The target is a ribosomal protein eL8/eL30/eS12/Gadd45 domain-containing protein: MLSEEIQSAVKGKNAVIGYKESVKFIKLSSPKLIVVANNIQQEKREEIEQNAKLSKSGFEIFEGTSRELGTFCGVPYPVSVLVVKG

The starting binder is an antibody Fv: VH: EVQLVQSGAEVKKPGSSVKVSCKASGGTFSDYAISWVRQAPGQGLEWMGGISQLLDITNYAQKFQGRVTITADESTSTAYMELSSLRSEDTAVYYCARGLEYGSSVLDGFGSWGQGTLVTVSS VL: NFMLTQPHSVSESPGKTVTISCTRSSGSFGGGFVYWYQQRPGSAPTTVIYRGNKRPSGVPDRFSGSIDSSSNSASLTISGLKTEDEADYYCQSRDFFLGIAVFGGGTKLTVL

Predicted starting complex, target first:
């Protein structure tokens, strides 16, 4: 289950959480999976999708807002992007 | 512009297994999910499961869990669906379909469809 | 777990506009995860709308899609209806957390 893989990565400190830190990680590495909230600005989403293609990373849109993704990750703040390192 | 070509029609006895192939050409095979969808005579489309080599994920519909196995072979650009313990109600056309968007999960929609493979389970 | 409900059939005259609905029984069409497929008799399906309102290359702009969050419903609209549009139409969505894809029951469009 993809959702269980995301939560396992967060719990096991194998995830980068947050837009700024995730974009930095994507540019420096080849993550396994990039996850965006469903309310991310379209221009930002498209840029991240292109970076996923260049780094051969999976790309997924979480079925929820950044607030819901934050709750899903167990953090008290909205999360618009996260990365599963691999 | 990927083309998906499936193996030919099969007639099977109840209790046996069938393995349908789906060969991709004209595109990158492993970067997109491949799903299997069936359609019984006169019925609608039913998702069976799918595979993403990029994400290393295989998902099955609960109805088929334990009877269906979906695999892929990157070296031949071919995906397979094997359905075991066949019954008469498994008579259907089986389609493979490729995900439309790069890197998307097996749950996303499809852009290219194979021509379908009729599997008939004789009583 | 959820169902997608479509009308069994719709009909309309050439040149007119038809709308096919797809209502989700629970959860939402979050992220715009609605897809529409056209299937002519004896043929494999083809994709006419993805991500709620986008058209694949080669699909005429008279095909459009929309989502109404208040009714938890998606729509496929075909304007300037042509006889070649006569087909079965399926909506599809997903449940991210259950890990499943779900099709609607299909709608037969007749062009008279």

H: and L: mark the binder's heavy and light chains, and target residues have no prefix. Numbering is sequential along each chain. Every structure and binding effect described here is computed, not measured.

The site centres on a strand, Gly58 to Ile61, with acidic Glu60 on it and Glu63 just beyond. Around it lie hydrophobic Leu2, Leu33, Phe62 and Phe72, and charged Glu49 and Lys56.

## Round 1: CDR-L1 and CDR-L3

What happens if we change L:Gly31 to Leu and L:Arg94 to Ala? The pair is predicted to be severely damaging.

L:Arg94 forms salt bridges with Glu60 and Glu63 and hydrogen bonds to the Ile61 backbone, none of which alanine's side chain can do. That loss is a plausible cause, but the variant cannot be placed reliably, and leucine near Asn38 may contribute.

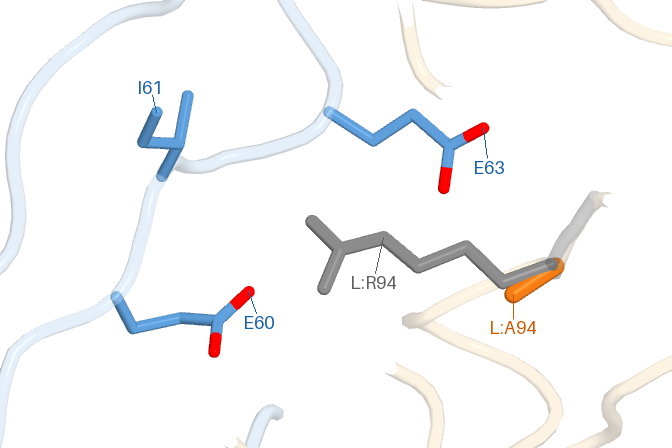
L:Arg94 to Ala, overlaid on the earlier pose, with the old side chain gray, the new orange, and target Glu60, Ile61 and Glu63 blue. Only one of the repeated predictions is pictured each time, with dashes for its possible hydrogen bonds; the text follows the consensus of the predictions, so the two can differ.

## Round 2: Charged positions

How about H:Glu101 to Tyr, L:Arg51 to Phe and L:Lys54 to Asp? These are also predicted to be severely damaging.

Originally H:Glu101 sits near Glu49, and both light-chain residues near Arg45. Removing like-charge pairs should ease repulsion, yet no dependable pose emerges, so contacts cannot explain the result.

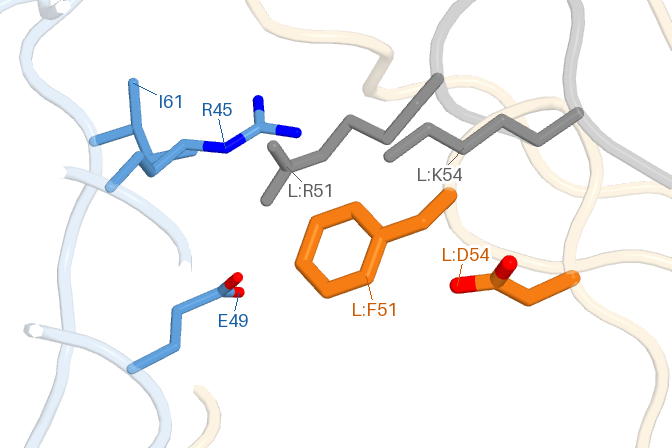
L:Arg51 to Phe and L:Lys54 to Asp, with Arg45, Glu49 and Ile61.

## Round 3: An amide and two rings

What follows from H:Asp31 to Gln, L:Phe33 to Trp and L:Leu98 to Phe? The predicted effect is damaging.

Tryptophan keeps the Ile61 contact and reaches Glu63, while position L:98 still only grazes Met1. Neutral glutamine gives up the salt bridge to Lys56, which may outweigh the added packing.

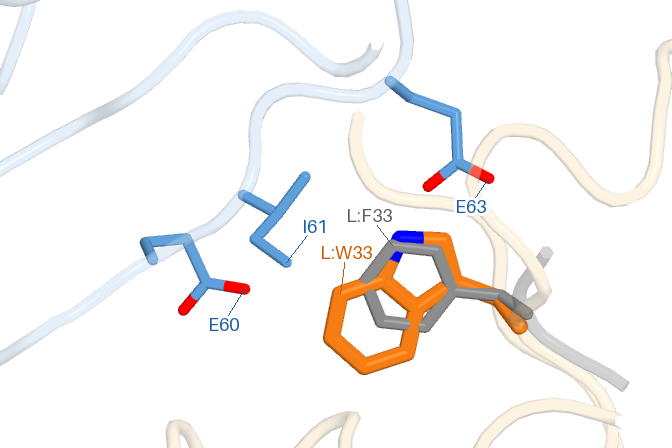
L:Phe33 to Trp beside Glu60, Ile61 and Glu63.

## Round 4: Two aspartates and a glycine

Where do H:Asp31 to Glu, L:Gly31 to Ser and L:Asp95 to Lys take us? Together they are predicted to be damaging.

Glutamate preserves the Lys56 bridge, serine hydrogen bonds to Asn38, and lysine hardly engages Glu63. Elsewhere, H:Gly103 loses its backbone hydrogen bond with Phe59 and L:Phe96 leaves Ser3, suggesting a poorer overall fit.

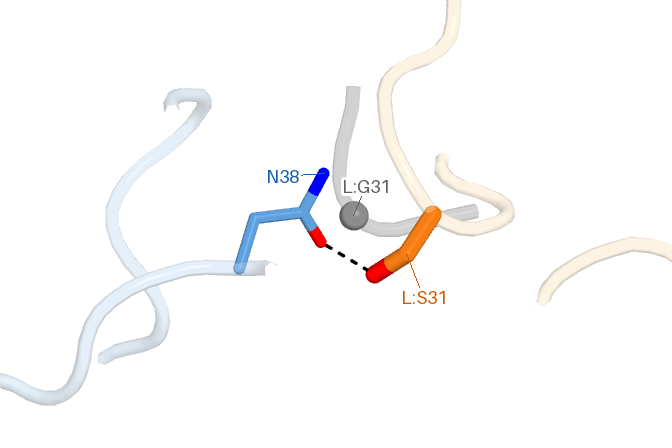
L:Gly31 to Ser beside Asn38.

## Round 5: Two positive charges

How does the starting design respond to H:Ser104 to Lys and L:Gly30 to Arg? The pair is predicted to be advantageous and enters the best design so far.

Both old residues only brush the target. Now H:Lys104 forms a salt bridge with Glu49 and rests against Phe59, while L:Arg30 pairs with Glu68 and hydrogen bonds to the Glu63 backbone. Long, positive side chains appear to suit these acidic surroundings, although L:Phe96 loses a hydrogen bond to Glu63.

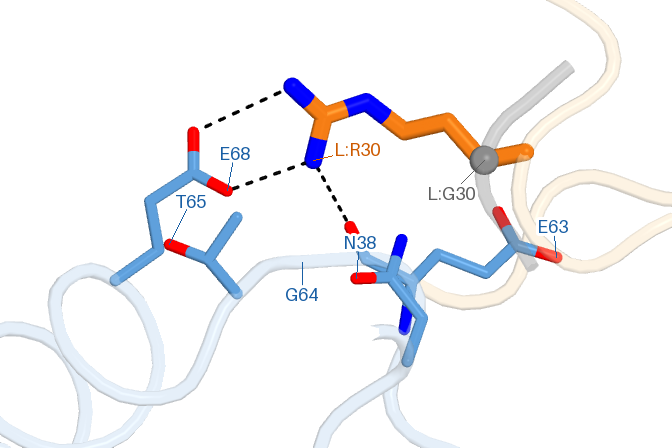
L:Gly30 to Arg with Asn38, Glu63, Gly64, Thr65 and Glu68.

## Round 6: CDR-H2 and CDR-H3

What do you expect from H:Leu55 to Ile, H:Leu107 to Asn and H:Asp108 to Thr? They are predicted to be strongly advantageous, and all are carried forward.

Isoleucine keeps the Leu33 contact and adds Gly58, asparagine just reaches Glu60, and threonine removes a negative charge beside Glu60. H:Tyr102 also gains a hydrogen bond to the Ala52 backbone. Less repulsion and closer packing probably help, but we cannot divide the credit.

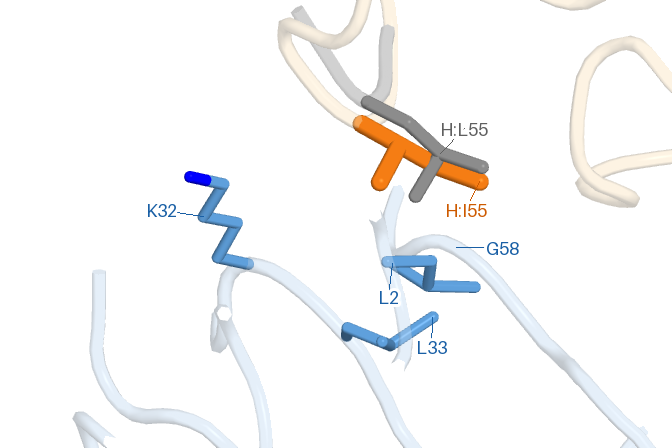
H:Leu55 to Ile among Leu2, Lys32, Leu33 and Gly58.

## Round 7: A branch and a hydroxyl

And if we change H:Leu54 to Ile and H:Tyr102 to Phe? That is predicted to be damaging.

Tyrosine hydrogen bonds to the backbones of Ala52 and Ser57. Phenylalanine, lacking the hydroxyl, makes neither bond. This likely matters, though isoleucine also loses leucine's contact with Gly58.

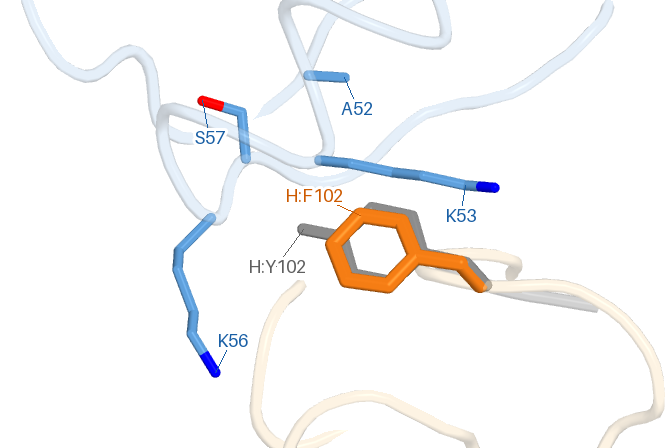
H:Tyr102 to Phe with Ala52, Lys53, Lys56 and Ser57.

## Round 8: Moving a charge

What comes of L:Arg30 to Gly with L:Phe33 to Lys? The move is predicted to be severely damaging.

Lysine forms a salt bridge with Glu63, but the Glu68 bridge and the ring's packing against Ile61 disappear. The new charge pair apparently cannot replace them.

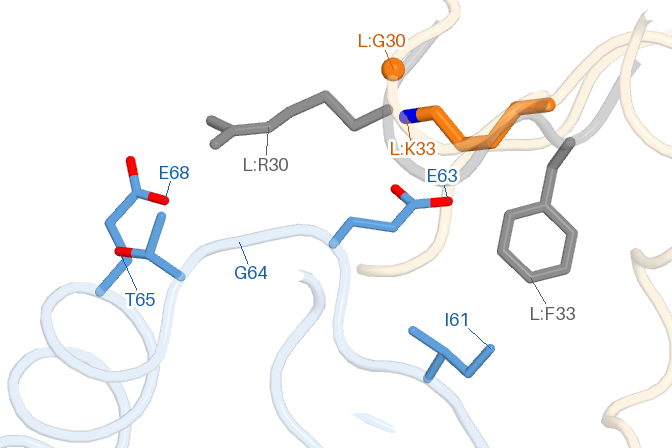
L:Phe33 to Lys and L:Arg30 to Gly, with Ile61, Glu63 and Glu68.

## Round 9: Two serines

How do H:Val106 to Ser and L:Gly99 to Ser fare? Predicted to be advantageous together, both join the best design so far.

Where glycine has no lasting contact, L:Ser99 lies against Met1 and hydrogen bonds to the Leu2 backbone. Position H:106 stays off the target, but neighbouring H:Ser105 gains a hydrogen bond to Glu60, so either mutation could contribute.

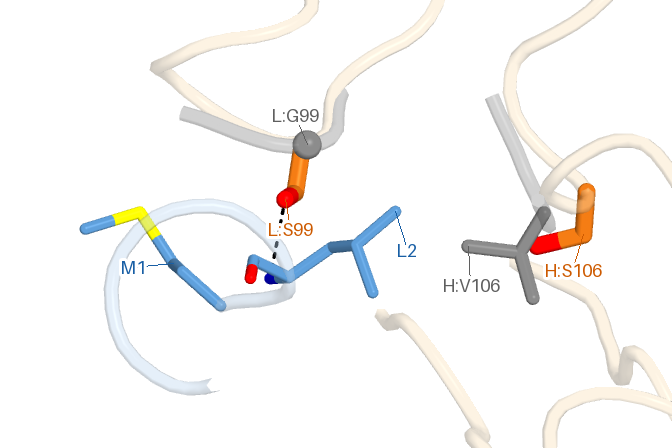
L:Gly99 to Ser and H:Val106 to Ser, with Met1 and Leu2.

## Round 10: Two isoleucines

What about H:Leu54 to Ile and L:Ser99 to Ile? This combination is predicted to be damaging.

H:Ile54 adds contacts with Ser57 and Gly58. L:Ile99 touches Leu2 but loses serine's hydrogen bond, and H:Ile57 comes away from Leu2. A disturbed hold on the target's N-terminal end may be responsible.

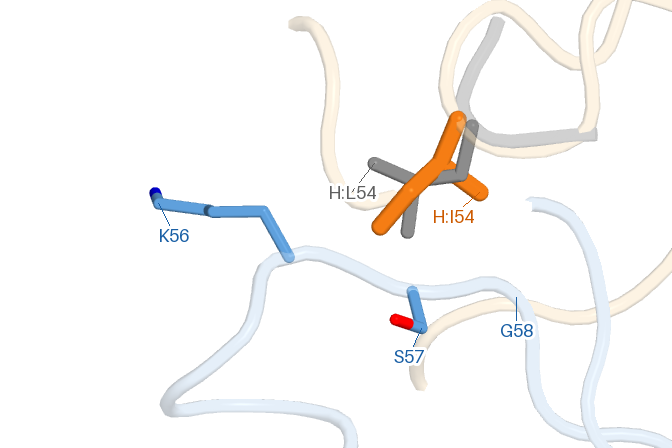
H:Leu54 to Ile beside Lys56, Ser57 and Gly58.

## Round 11: Leucine, tryptophan and arginine

What results from H:Ile55 to Leu, H:Tyr102 to Trp and L:Ser99 to Arg? The predicted effect is severely damaging.

Leucine trades Leu33 for Gly58, tryptophan loses the bonds to Ala52 and Ser57, and arginine exchanges the Leu2 hydrogen bond for a Glu5 salt bridge. Well-placed hydroxyls may be worth more here than bulk.

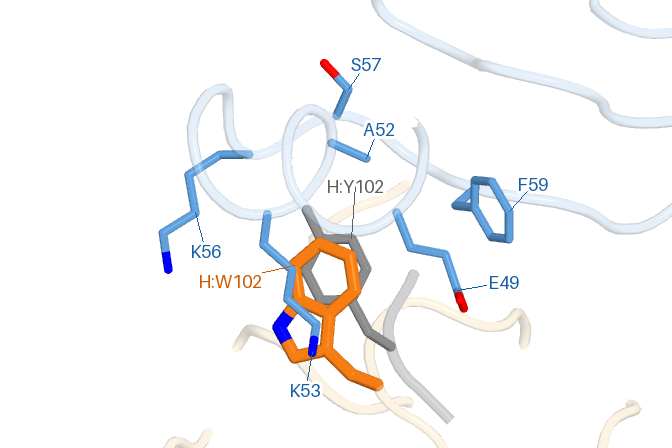
H:Tyr102 to Trp with Ala52, Lys53, Ser57 and Phe59.

## Round 12: Glutamate, valine and asparagine

What if we combine H:Lys104 to Glu, L:Phe33 to Val and L:Arg51 to Asn? The set is predicted to be severely damaging.

By now H:Lys104 lies along Phe59, Glu60 and Ile61 and hydrogen bonds to the Phe59 backbone. Glutamate loses all this and probably repels nearby Glu49. Valine's lost Glu63 contact may add to the cost, while asparagine gives up only a faint touch on Ile61.

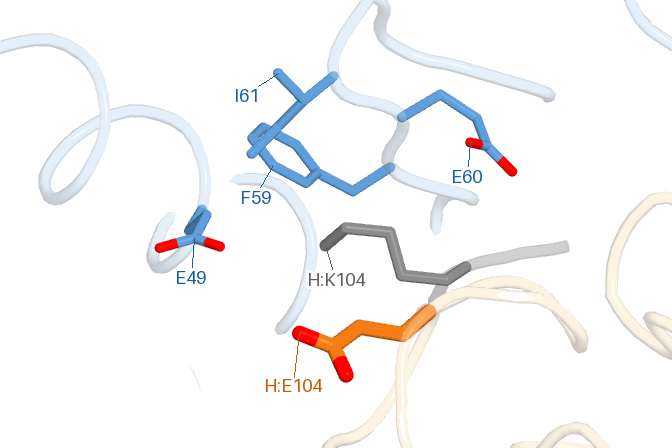
H:Lys104 to Glu with Glu49, Phe59, Glu60 and Ile61.

## Round 13: Neighbours in CDR-H2

What do H:Asp56 to Gly and H:Ile57 to Leu do? They are predicted to be tolerated, with essentially no change, and are not kept.

Position H:56 has no stable contact either way. Leucine preserves the Leu2 packing and adds Glu5, suggesting that either hydrophobic shape fits.

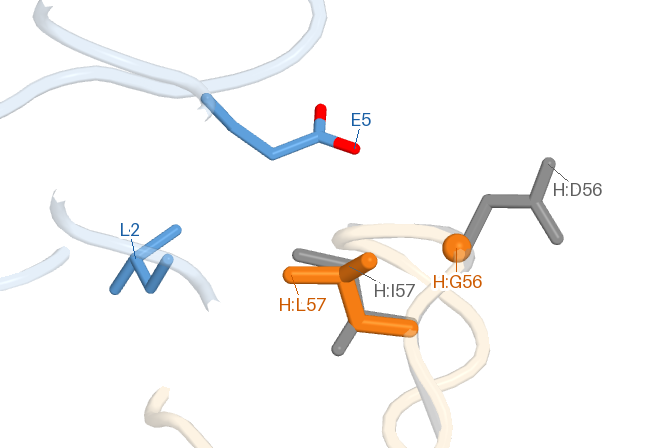
H:Ile57 to Leu and H:Asp56 to Gly, with Leu2 and Glu5.

## Round 14: Two glycines

How would you judge L:Arg30 to Gly with L:Ser99 to Gly? Reverting both is predicted to be damaging.

Neither glycine holds the target, so the Glu68 salt bridge and Leu2 hydrogen bond vanish. This suggests that at least one of these side chains contributes in its own right, apart from the heavy-chain mutation it arrived with.

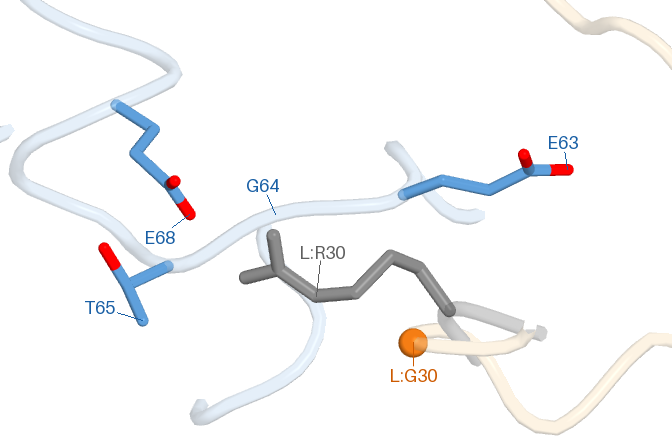
L:Arg30 to Gly with Glu63, Gly64, Thr65 and Glu68.

## Round 15: Serine, tyrosine and glycine

What happens with H:Asp31 to Ser, L:Phe33 to Tyr and L:Asp95 to Gly? The trio is predicted to be damaging.

Tyrosine replaces packing against Ile61 with a hydrogen bond to its backbone, serine loses the Lys56 salt bridge, and L:Phe96, beside the new glycine, loses its Glu60 contact and Glu63 hydrogen bond. These losses may outweigh the gain.

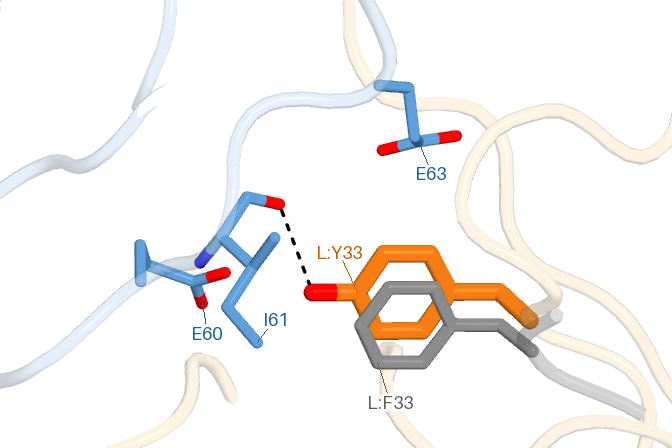
L:Phe33 to Tyr beside Glu60, Ile61 and Glu63.

## What the target wants

The best design overall combines rounds 5, 6 and 9 and is predicted to bind far better than the start: VH: EVQLVQSGAEVKKPGSSVKVSCKASGGTFSDYAISWVRQAPGQGLEWMGGISQLIDITNYAQKFQGRVTITADESTSTAYMELSSLRSEDTAVYYCARGLEYGKSSNTGFGSWGQGTLVTVSS VL: NFMLTQPHSVSESPGKTVTISCTRSSGSFRGGFVYWYQQRPGSAPTTVIYRGNKRPSGVPDRFSGSIDSSSNSASLTISGLKTEDEADYYCQSRDFFLSIAVFGGGTKLTVL

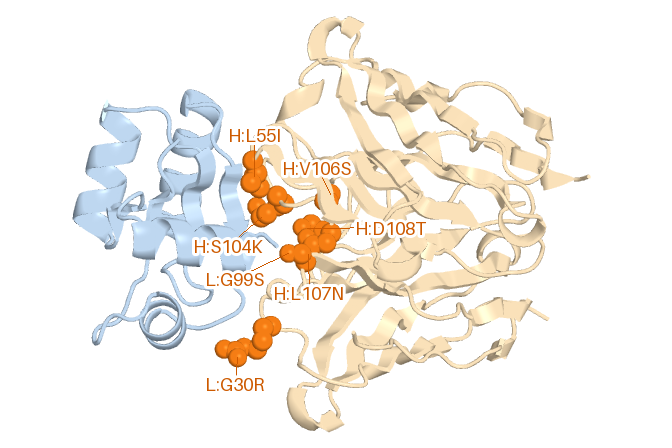
The final complex, with the target pale blue, the binder pale orange and mutated side chains as orange spheres.

The predictions favor positive side chains around the acidic central region: L:Arg94 at Glu60 and Glu63, L:Arg30 at Glu68, and H:Lys104 along the strand. Nearby they favor neutral H:Thr108, and opposite Lys56, acidic H:Asp31.

They also favor hydrogen bonds to the target's backbone from H:Tyr102, H:Gly103 and small, polar L:Ser99. Aromatic L:Phe33, L:Phe96 and L:Phe97 cover Ile61, Phe62 and Phe72, while aliphatic H:Ile55 and H:Ile57 meet Leu33 and Leu2.

Because mutations come in groups, each preference is an inference. With that caution, the predictions argue against an acid at H:104, losing the ring at L:33 or either interface arginine, and trading backbone hydrogen bonds for bulk.